The target was the SH2 domain of human growth factor receptor-bound protein 2.

Target sequence: WFFGKIPRAKAEEMLSKQRHDGAFLIRESESAPGDFSLSVKFGNDVQHFKVLRDGAGKYFLWVVKFNSLNELVDYHRSTSVSRNQQIFLRDIE

Starting antibody Fv, numbered sequentially along each chain: VH: QVQLQESGAGLVKPSETLSLTCGVAGGSISDYYWSWIRQPPGKGLEWIGEINVYAKNLYNPSLKSRVTISVDTSKSQFSLKLSSVTAADTAVYYCARHGDEDPNSVYFAYWGQGTLVTVSS VL: DIQMTQSPSILSASVGDRVTITCRASQSLNLLSAWYQQKPGKAPTLVIYDNNKLHSGVPSRFSGTESGTEFTLTISSLQPDDFATYYCQQASISTTTFGQGTKLEIK

A model of the two together, with the target as the first chain:
Amino acid sequence: WFFGKIPRAKAEEMLSKQRHDGAFLIRESESAPGDFSLSVKFGNDVQHFKVLRDGAGKYFLWVVKFNSLNELVDYHRSTSVSRNQQIFLRDIE
Amino acid sequence: QVQLQESGAGLVKPSETLSLTCGVAGGSISDYYWSWIRQPPGKGLEWIGEINVYAKNLYNPSLKSRVTISVDTSKSQFSLKLSSVTAADTAVYYCARHGDEDPNSVYFAYWGQGTLVTVSS
Amino acid sequence: DIQMTQSPSILSASVGDRVTITCRASQSLNLLSAWYQQKPGKAPTLVIYDNNKLHSGVPSRFSGTESGTEFTLTISSLQPDDFATYYCQQASISTTTFGQGTKLEIK
């Protein structure tokens, strides 16, 4: 699920071809070096969540913090990434 | 530059429905999240709820049973309805755009000027 | 539910002073800590977003920091234009919450 430095538009192109809601990837931000983004398919749309870092270097989307991107991803397979709709991460394919 | 302006009745009777509209100029209403925030006279800010064209609304749990927020993309407007009002709902009401398109980037970069709504018999 | 406690409620200071306003969460927060300035009769204006980023046009004497459950707004050398009420803001998966406000007054 880690795609390195790919543009937002490329992530949208790739995920729009996926059949299932929650199909996702993690990419490196081009505009904010060292930052990550989570791109997720939902319906006819691709949503982009900023992966935030705290002063200790932990990763989070909202309030629950993780020591790694793997832990963040695994948590959000069963806990929605969105506060506005139920979106659970699932692998691309 | 995006500009927001609240409009609606400034006086509402108790038990009736408060209804406000926010006009949006200078930007796409479909690309962003939009919120209503209120401030009772002399008091702090209270977030009411948010809307995005493609997502379900989210409302402040303390107000959820009385709040409806809607959007009209053809008029570039979004609206607030608050039912069964009391004097406690007297406040300045603001509409606002969230800072960017990302769902977890919740901060309010652009505000309307606010409109006072008084609930009085 | 996450409770936000902003302190102090009223802060008296003089031009040139360094002032600090604190917003403390009841649980470990953090995503979207933001700070707003509000003058009487006006809408709030964004000062700090994403904990420590200055909004466009905000003077560099304003800064924000985050440490665990504590968020701070600091004004390094207070100017006459800075006397206003300040609010912190936080968002969670379920709601968005403002602090109670700090009125910054001339001493």
């Amino acid at each position: 699920w880690f795609f390195g430095k790919i543009p937002r538009a490329k992530a949208e192109e790739m995920l729009s071809k996926q059949r299932h809601d929650g199909a996702f990837l993690i990419r490196e931000s081009e505009s904010a070096p060292g930052d990550f983004s989570l791109s997720v398919k939902f319906g006819n749309d691709v949503q982009h969540f900023k992966v935030l870092r705290d002063g200790a270097g932990k990763y989070f989307l909202w309030v629950v913090k993780f020591n790694s991107l793997n832990e963040l991803v695994d948590y959000h397979r069963s806990t929605s990434v969105s506060r506005n709709q139920q979106i659970f991460l699932r692998d691309i394919e | 530059q995006v500009q927001l302006q609240e409009s609606g009745a400034g006086l509402v009777k108790p038990s009736e429905t408060l209804s406000l509209t926010c006009g949006v100029a200078g930007g796409s209403i479909s690309d962003y999240y939009w919120s209503w925030i209120r401030q009772p006279p002399g008091k702090g800010l209270e977030w009411i709820g948010e809307i995005n064209v493609y997502a379900k609304n989210l409302y402040n749990p303390s107000l959820k049973s009385r709040v409806t927020i809607s959007v009209d993309t053809s008029k570039s407007q979004f609206s607030l309805k608050l039912s069964s009002v009391t004097a406690a709902d007297t406040a300045v009401y603001y509409c606002a755009r969230h800072g960017d398109e990302d769902p977890n980037s919740v901060y309010f970069a652009y505000w309307g000027q606010g409109t006072l709504v008084t609930v009085s018999s | 539910d996450i409770q936000m406690t902003q302190s102090p409620s009223i802060l008296s200071a003089s031009v040139g002073d360094r002032v600090t306003i604190t917003c403390r969460a009841s649980q470990s927060l953090n995503l979207l800590s933001a700070w707003y300035q509000q003058k009487p009769g006006k809408a709030p204006t964004l000062v700090i977003y994403d904990n420590n980023k200055l909004h466009s046009g905000v003077p560099s004497r304003f800064s924000g920091t985050e440490s665990g459950t504590e968020f701070t707004l600091t004004i390094s050398s207070l100017q006459p234009d800075d006397f206003a009420t300040y609010y912190c803001q936080q968002a969670s998966i379920s709601t968005t919450t403002f602090g109670q406000g700090t009125k910054l007054e001339i001493k």

All structures described here were computed, and every binding outcome was inferred from them rather than measured.

The first mutant carried glutamine in place of VH Leu58, tryptophan in place of VL Ile93, aspartate in place of VL Thr95 and glutamate in place of VL Thr96. All four original residues contacted target Arg83, and the isoleucine also lay against target Trp62. The predicted grip loosened greatly relative to the starting design, which remained the reference, or best design so far. No reliable binding geometry emerged, and no single substitution could be blamed.

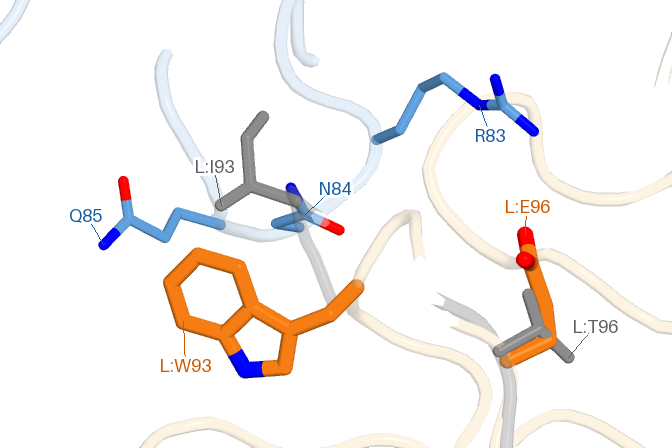
Tryptophan in place of VL Ile93 and glutamate in place of VL Thr96, with old side chains gray, new ones orange, and target Arg83, Asn84 and Gln85 blue. Only one of the repeated predictions is pictured each time, with dashes for its possible hydrogen bonds; the text follows the consensus of the predictions, so the two can differ.

The second mutant had only aspartate in place of VL Ile93, the residue against target Trp62 and Arg83. Modeling suggested much looser binding than in the reference. The antibody could not be placed with confidence, plausibly because a short, charged side chain was a poor replacement for a nonpolar surface beside tryptophan.

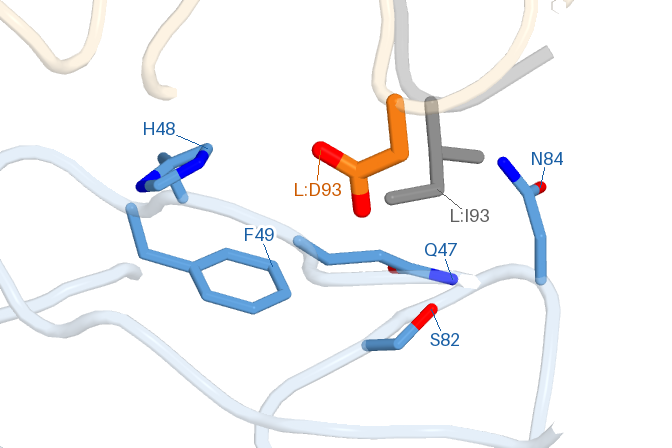
Aspartate in place of VL Ile93, shown with target Phe49, Ser82 and Asn84.

Phenylalanine in place of VL Leu31 altered a residue nestled against target Phe60, Trp62 and Val63. This was a large predicted loss for binding. The model gave no dependable arrangement; although the patch was hydrophobic, it may have lacked room for a rigid ring.

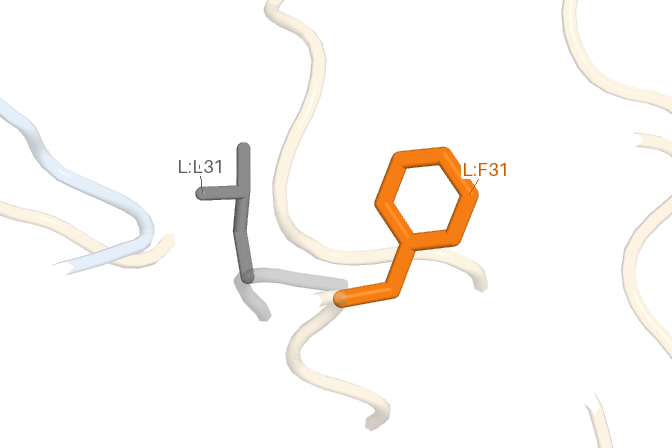
Phenylalanine in place of VL Leu31, with no target residue near enough to draw.

Next came tryptophan in place of VH Asn104, which rested on target Phe49 and Trp62 and hydrogen-bonded to the backbone of target Lys50 and Leu61. The computed grip loosened sharply, leaving the complex ill defined. A bulky indole probably could not reproduce the small amide's bonds to the target backbone.

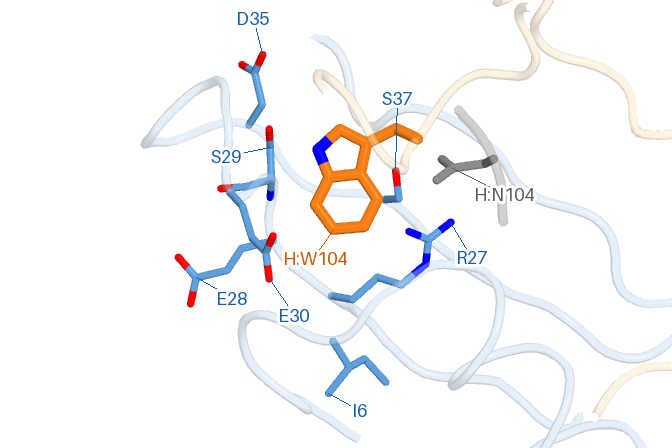
Tryptophan in place of VH Asn104, shown with target Arg27, Asp35 and Ser37.

The fifth mutant combined leucine in place of VH Pro103, threonine in place of VL Ser92, phenylalanine in place of VL Ile93 and glycine in place of VL Ser94. The proline touched target Phe49, the isoleucine touched target Trp62 and Arg83, and the VL Ser92 backbone bonded to that arginine; VL Ser94 had no steady partner. The modeled complex suggested slightly tighter binding, and this mutant became the reference.

VH Leu103 lay against target Gln47 and Phe49 and formed a main-chain hydrogen bond with target His48. VL Phe93 met target Ser82 and Arg83, and VL Gly94 bonded to the arginine's backbone, while VL Thr92 only grazed that residue. The leucine's broader contact may have helped, but its share could not be separated from the others.

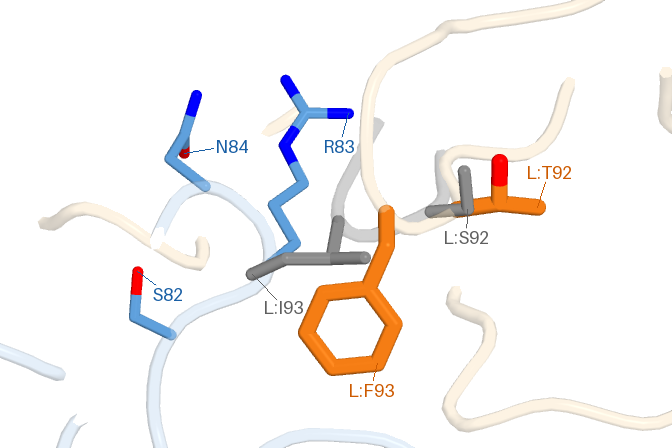
Phenylalanine in place of VL Ile93 and threonine in place of VL Ser92, with target Ser82, Arg83 and Asn84.

The sixth mutant had isoleucine in place of both VH Leu103 and VL Leu29, serine in place of VL Thr92 and tyrosine in place of VL Thr96. The VH leucine lay along target Gln47 to Phe49, and the VL leucine brushed target Val63. VL Thr92 grazed target Arg83, to which VL Thr96 was hydrogen-bonded. The set was a large predicted loss for binding, with no trustworthy geometry. Altered branching or the tyrosine's bulk could have been responsible.

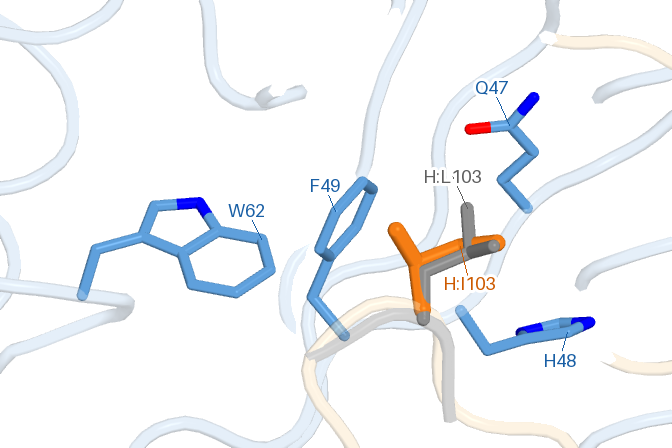
Isoleucine in place of VH Leu103, with target Gln47, His48, Phe49 and Trp62.

Glutamine in place of VH Glu50 changed a residue that formed a salt bridge with target Arg83. The predicted grip loosened. The glutamine only skimmed target Arg83 and Asn84, and the arginine also lost its contacts with VH Val106 and VL Thr96. Because glutamine and glutamate are nearly the same size, the charge was probably what mattered in this arrangement.

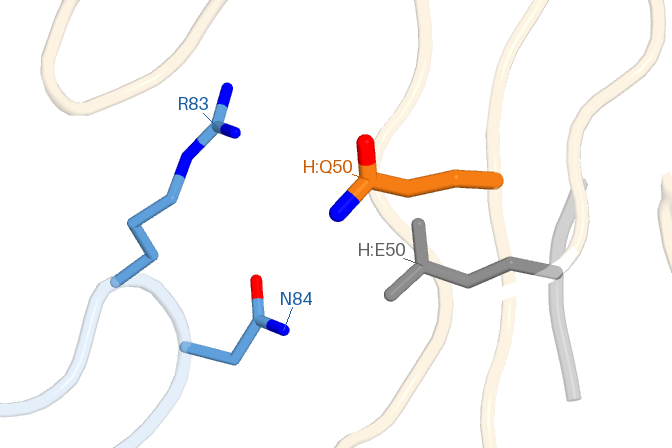
Glutamine in place of VH Glu50, with target Arg83 and Asn84.

The eighth mutant carried lysine in place of VH Tyr54, tyrosine in place of VL Asp50 and aspartate in place of VL Thr92. Originally, VH Tyr54 touched target Asp45, VL Asp50 paired with target Lys50 and touched target Leu52, and VL Thr92 grazed target Arg83. The modeled complex suggested slightly looser binding. VH Lys54 and VL Asp92 made backbone hydrogen bonds to target Gln47 and Arg83, respectively, while VL Tyr50 offered packing without a salt bridge. Losing that bridge, along with the bonds from VL Thr95 and VL Thr96 to the arginine, may have outweighed the additions.

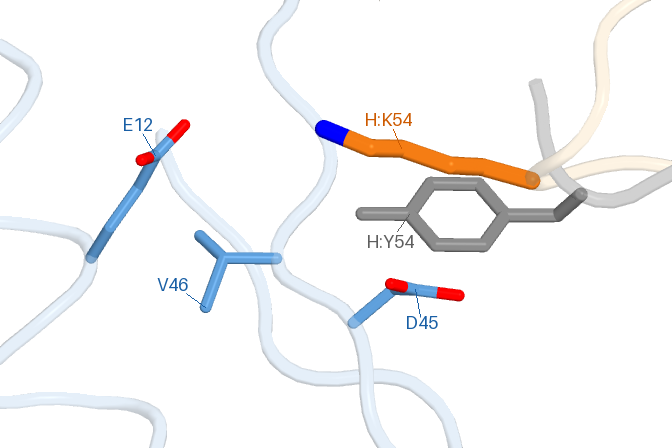
Lysine in place of VH Tyr54, with target Glu12, Asp45 and Val46.

The ninth mutant had tyrosine in place of VH Leu103, isoleucine in place of VH Asn104 and valine in place of VL Asp50. Both VH residues touched target Phe49 and bonded to the target backbone, and the aspartate paired with target Lys50. The combination was a heavy predicted loss for binding. No convincing complex formed in the model, perhaps because nonpolar side chains could supply neither the amide's hydrogen bonds nor the salt bridge.

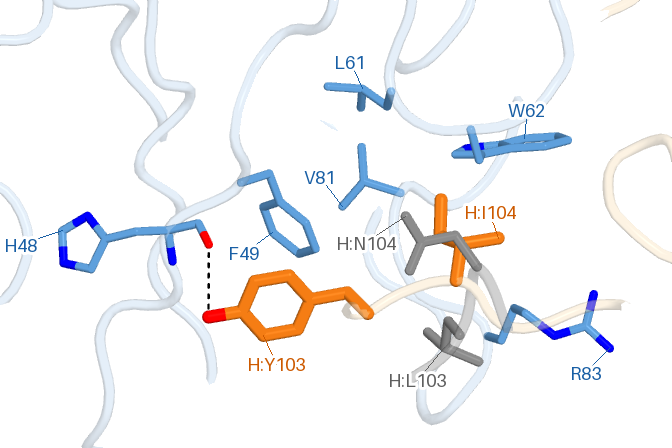
Isoleucine in place of VH Asn104 and tyrosine in place of VH Leu103, with target His48, Phe49, Leu61 and Trp62.

Tryptophan in place of VH Glu101 changed a residue that lay against target Arg8 and formed a salt bridge with it. The computed grip loosened. The indole touched target Arg8 and His48 and hydrogen-bonded to the histidine, but the antibody shifted, and VH Val106 left target Trp62 and Arg83. The new contacts apparently did not repay the displacement and the loss of the glutamate's pairing.

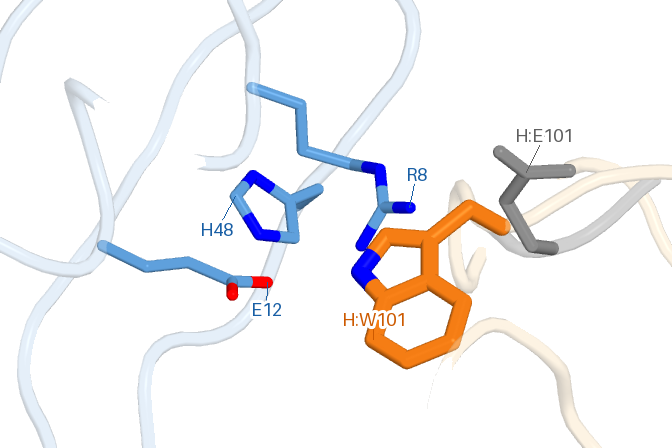
Tryptophan in place of VH Glu101, with target Arg8, Glu12 and His48.

The eleventh mutant combined lysine in place of VH Tyr54, tyrosine in place of VH Glu101 and asparagine in place of VL Leu31. The old residues, respectively, touched target Asp45, paired with target Arg8, and brushed target Trp62 and Val63. The modeled complex suggested tighter binding, and all three substitutions passed into the reference.

VH Tyr101 lay against target Arg8 and His48 and hydrogen-bonded to the arginine. VH Lys54 added a backbone bond to target Gln47, while VL Asn31 had no steady partner. A ring smaller than tryptophan's, bearing a hydroxyl, may have suited the arginine, although the tyrosine was never tested alone.

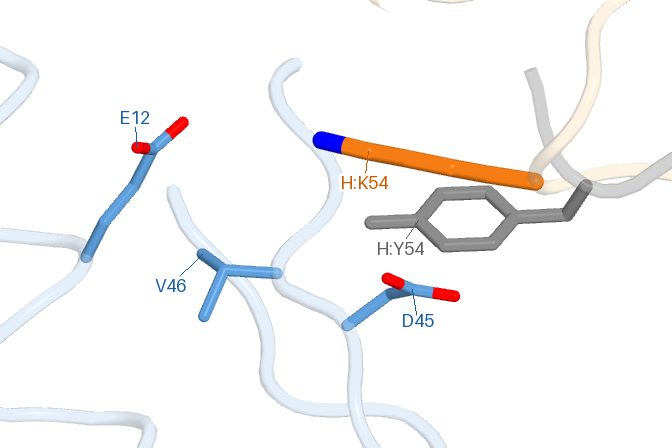
Lysine in place of VH Tyr54, shown with target Glu12, Asp45 and Val46.

Valine in place of VL Ser33 involved a position with no lasting target contact. The substitution was predicted to be about binding-neutral and was not kept. The valine also stayed clear of the target, and changes elsewhere, including new packing and a lost salt bridge to target Lys50, appeared to cancel.

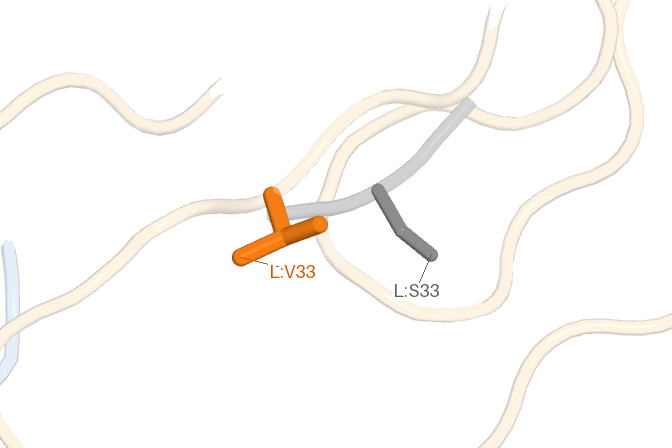
Valine in place of VL Ser33, with no target residue near enough to draw.

Next was tryptophan in place of VL Thr95, which by then only grazed target Arg83. The predicted grip loosened slightly. The large ring made no closer contact, and although some contacts appeared elsewhere, VL Thr92 lost a backbone bond to the arginine. The added bulk may have disturbed the loop.

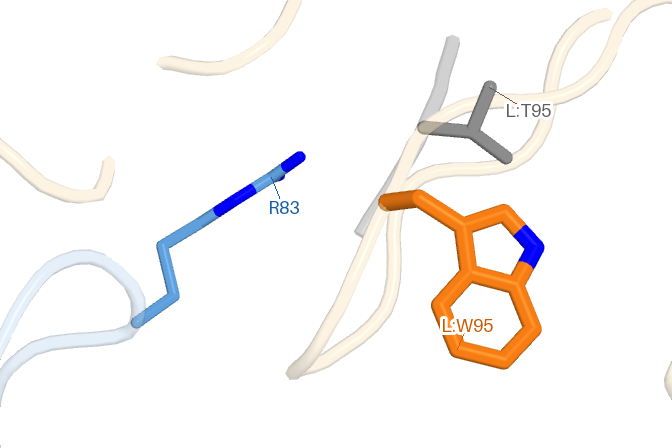
Tryptophan in place of VL Thr95, with target Arg83.

Arginine in place of VH Lys54 altered a residue that touched target Asp45 and bonded through its backbone to target Gln47. The modeled complex suggested essentially unchanged binding, so the reference kept lysine. The arginine retained both contacts and added a salt bridge to target Glu12 and a bond to the backbone of target Val46. Contacts from VH Asn104 and VL Asp50 to target Lys50 were lost, however, possibly offsetting the local gain.

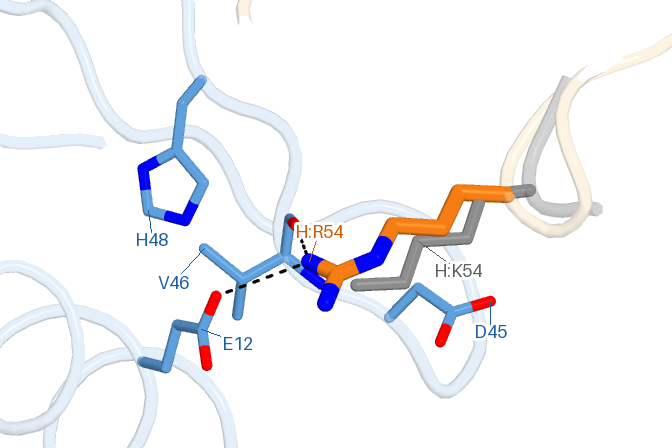
Arginine in place of VH Lys54, with target Glu12, Asp45, Val46 and His48.

The fifteenth mutant had serine in place of VL Leu32, which rested on target Leu52 and Phe60. This was a predicted gain for binding, and the mutant became the reference. The serine scarcely reached target Leu52, but the antibody shifted. VL Asn31 now touched target Phe60 and made a main-chain hydrogen bond with target Trp62, and VH Ser105 met target Lys50. The smaller side chain probably allowed a better overall fit, even though VH Glu50 lost its salt bridge to target Arg83 and VH Leu58 its packing there.

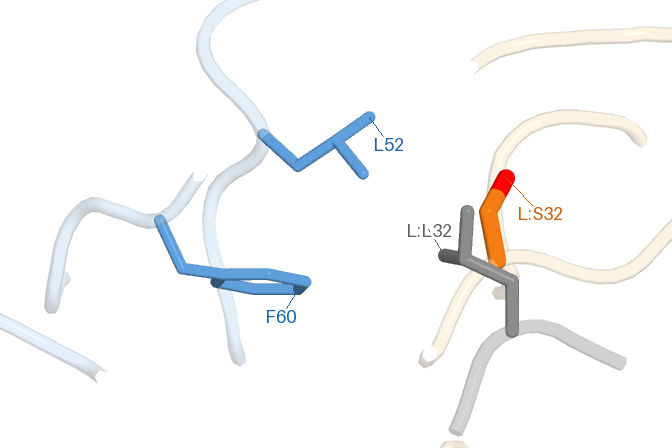
Serine in place of VL Leu32, with target Leu52 and Phe60.

Glycine in place of VL Asn30 changed a residue lying against target Trp62. The predicted grip probably loosened, and the reference stood. Glycine hardly reached the tryptophan, and neighboring VL Asn31 exchanged its main-chain bond to that residue for simple packing. A more flexible loop may have held this surface less well.

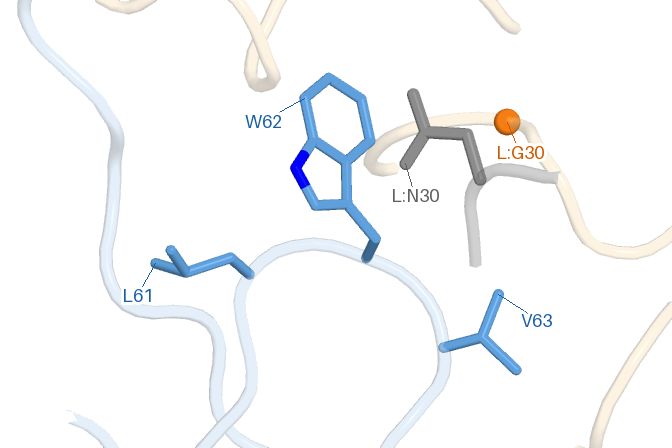
Glycine in place of VL Asn30, with target Leu61, Trp62 and Val63.

The seventeenth mutant had glycine in place of VH Leu103, which covered target Gln47 and Phe49 and bonded to the backbone of target His48. The modeled complex suggested far looser binding. The main-chain bond survived, but the packing disappeared. This single substitution implied that the backbone bond was insufficient without a side chain to cover the target strand and perhaps restrain the loop.

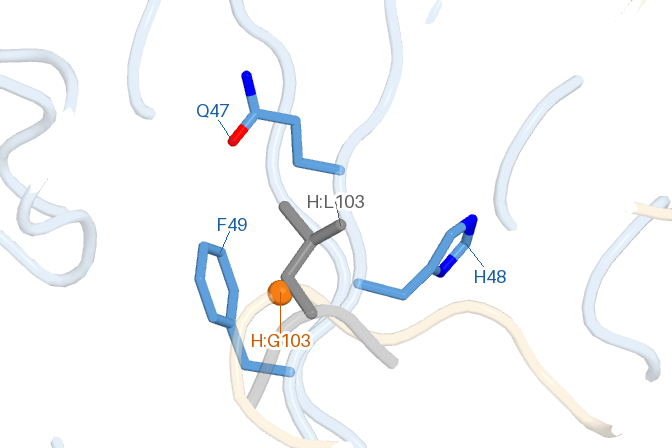
Glycine in place of VH Leu103, with target Gln47, His48 and Phe49.

The eighteenth mutant carried glutamine in place of both VH Asp31 and VH Tyr101, leucine in place of VL Asn30 and asparagine in place of VL Lys53. Both VH residues contacted target Arg8, VL Asn30 touched target Trp62, and VL Lys53 formed a salt bridge with target Asp35. Together the substitutions were a large predicted loss for binding. Of the four, only VH Gln101 kept a steady contact, against the arginine. Losses at several sites probably added up, despite new salt bridges from VH Asp100 and VH Asp102 to target Arg8.

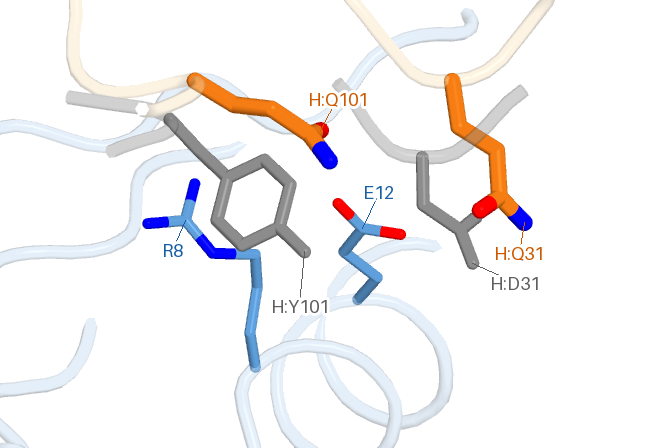
Glutamine in place of VH Tyr101 and VH Asp31, with target Arg8 and Glu12.

Valine in place of VL Leu29 altered a residue in glancing contact with target Trp62, Val63 and Arg83. The computed grip tightened, and the mutant became the reference. The valine's backbone hydrogen-bonded to target Arg83, and VL Asn52 gained a bond to the backbone of target Arg53, although VL Asn31 left target Phe60. The shorter side chain likely acted indirectly, by letting the loop settle differently.

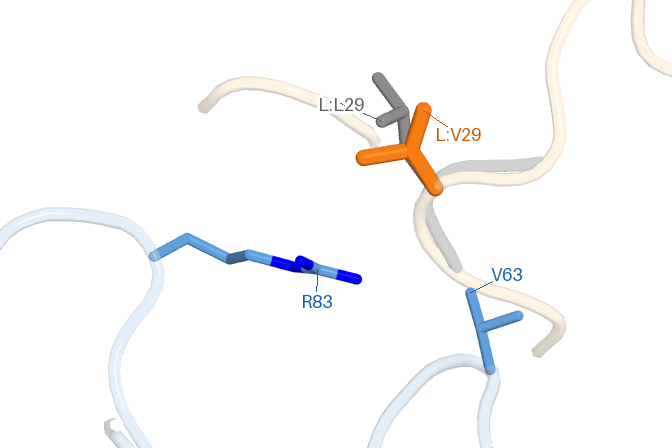
Valine in place of VL Leu29, with target Val63 and Arg83.

That mutant was the best design overall and was predicted to bind far better than the starting antibody. It carried Lys54, Tyr101 and Leu103 in VH, and Val29, Asn31, Ser32, Thr92, Phe93 and Gly94 in VL.

Final sequence: VH: QVQLQESGAGLVKPSETLSLTCGVAGGSISDYYWSWIRQPPGKGLEWIGEINVKAKNLYNPSLKSRVTISVDTSKSQFSLKLSSVTAADTAVYYCARHGDYDLNSVYFAYWGQGTLVTVSS VL: DIQMTQSPSILSASVGDRVTITCRASQSVNNSSAWYQQKPGKAPTLVIYDNNKLHSGVPSRFSGTESGTEFTLTISSLQPDDFATYYCQQATFGTTTFGQGTKLEIK

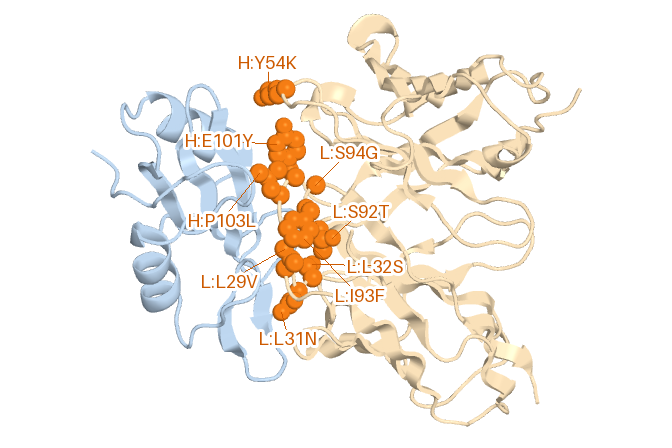
The whole final complex, with the target pale blue, the binder pale orange and side chains that differ from the start as orange spheres.

The predictions favored an interface centered on the third hypervariable loop of VH, laid along target Gln47 to Lys50. They favored leucine at VH 103 to cover target Gln47 and Phe49, and the small amide of VH Asn104 to bond to the backbone of target Lys50 and Leu61. Beside these, VH Tyr101 supplied an aromatic face for target Arg8 and His48. Complementary charges surrounded this core: VH Asp100 and VL Asp50 paired with target Lys50, VL Lys53 with target Asp35, and VL Glu66 with target Lys65.

In the first hypervariable loop of VL, the predictions favored modest side chains, with valine at VL 29, serine at VL 32, and asparagines at VL 30 and VL 31 against target Trp62 and Val63. The charge of VH Glu50 and a nonpolar residue at VL 93 appeared to matter near target Arg83 in the earlier arrangement, but neither position was among the final contacts.

The substitutions to avoid, on these predictions, were tryptophan at VH 101, VH 104 or, more mildly, VL 95, phenylalanine at VL 31, aspartate at VL 93, and glycine at VH 103 and probably VL 30. Added bulk or an extra salt bridge did not by itself improve predicted binding, whereas two smaller side chains did, each accompanied by new hydrogen bonding to the target backbone.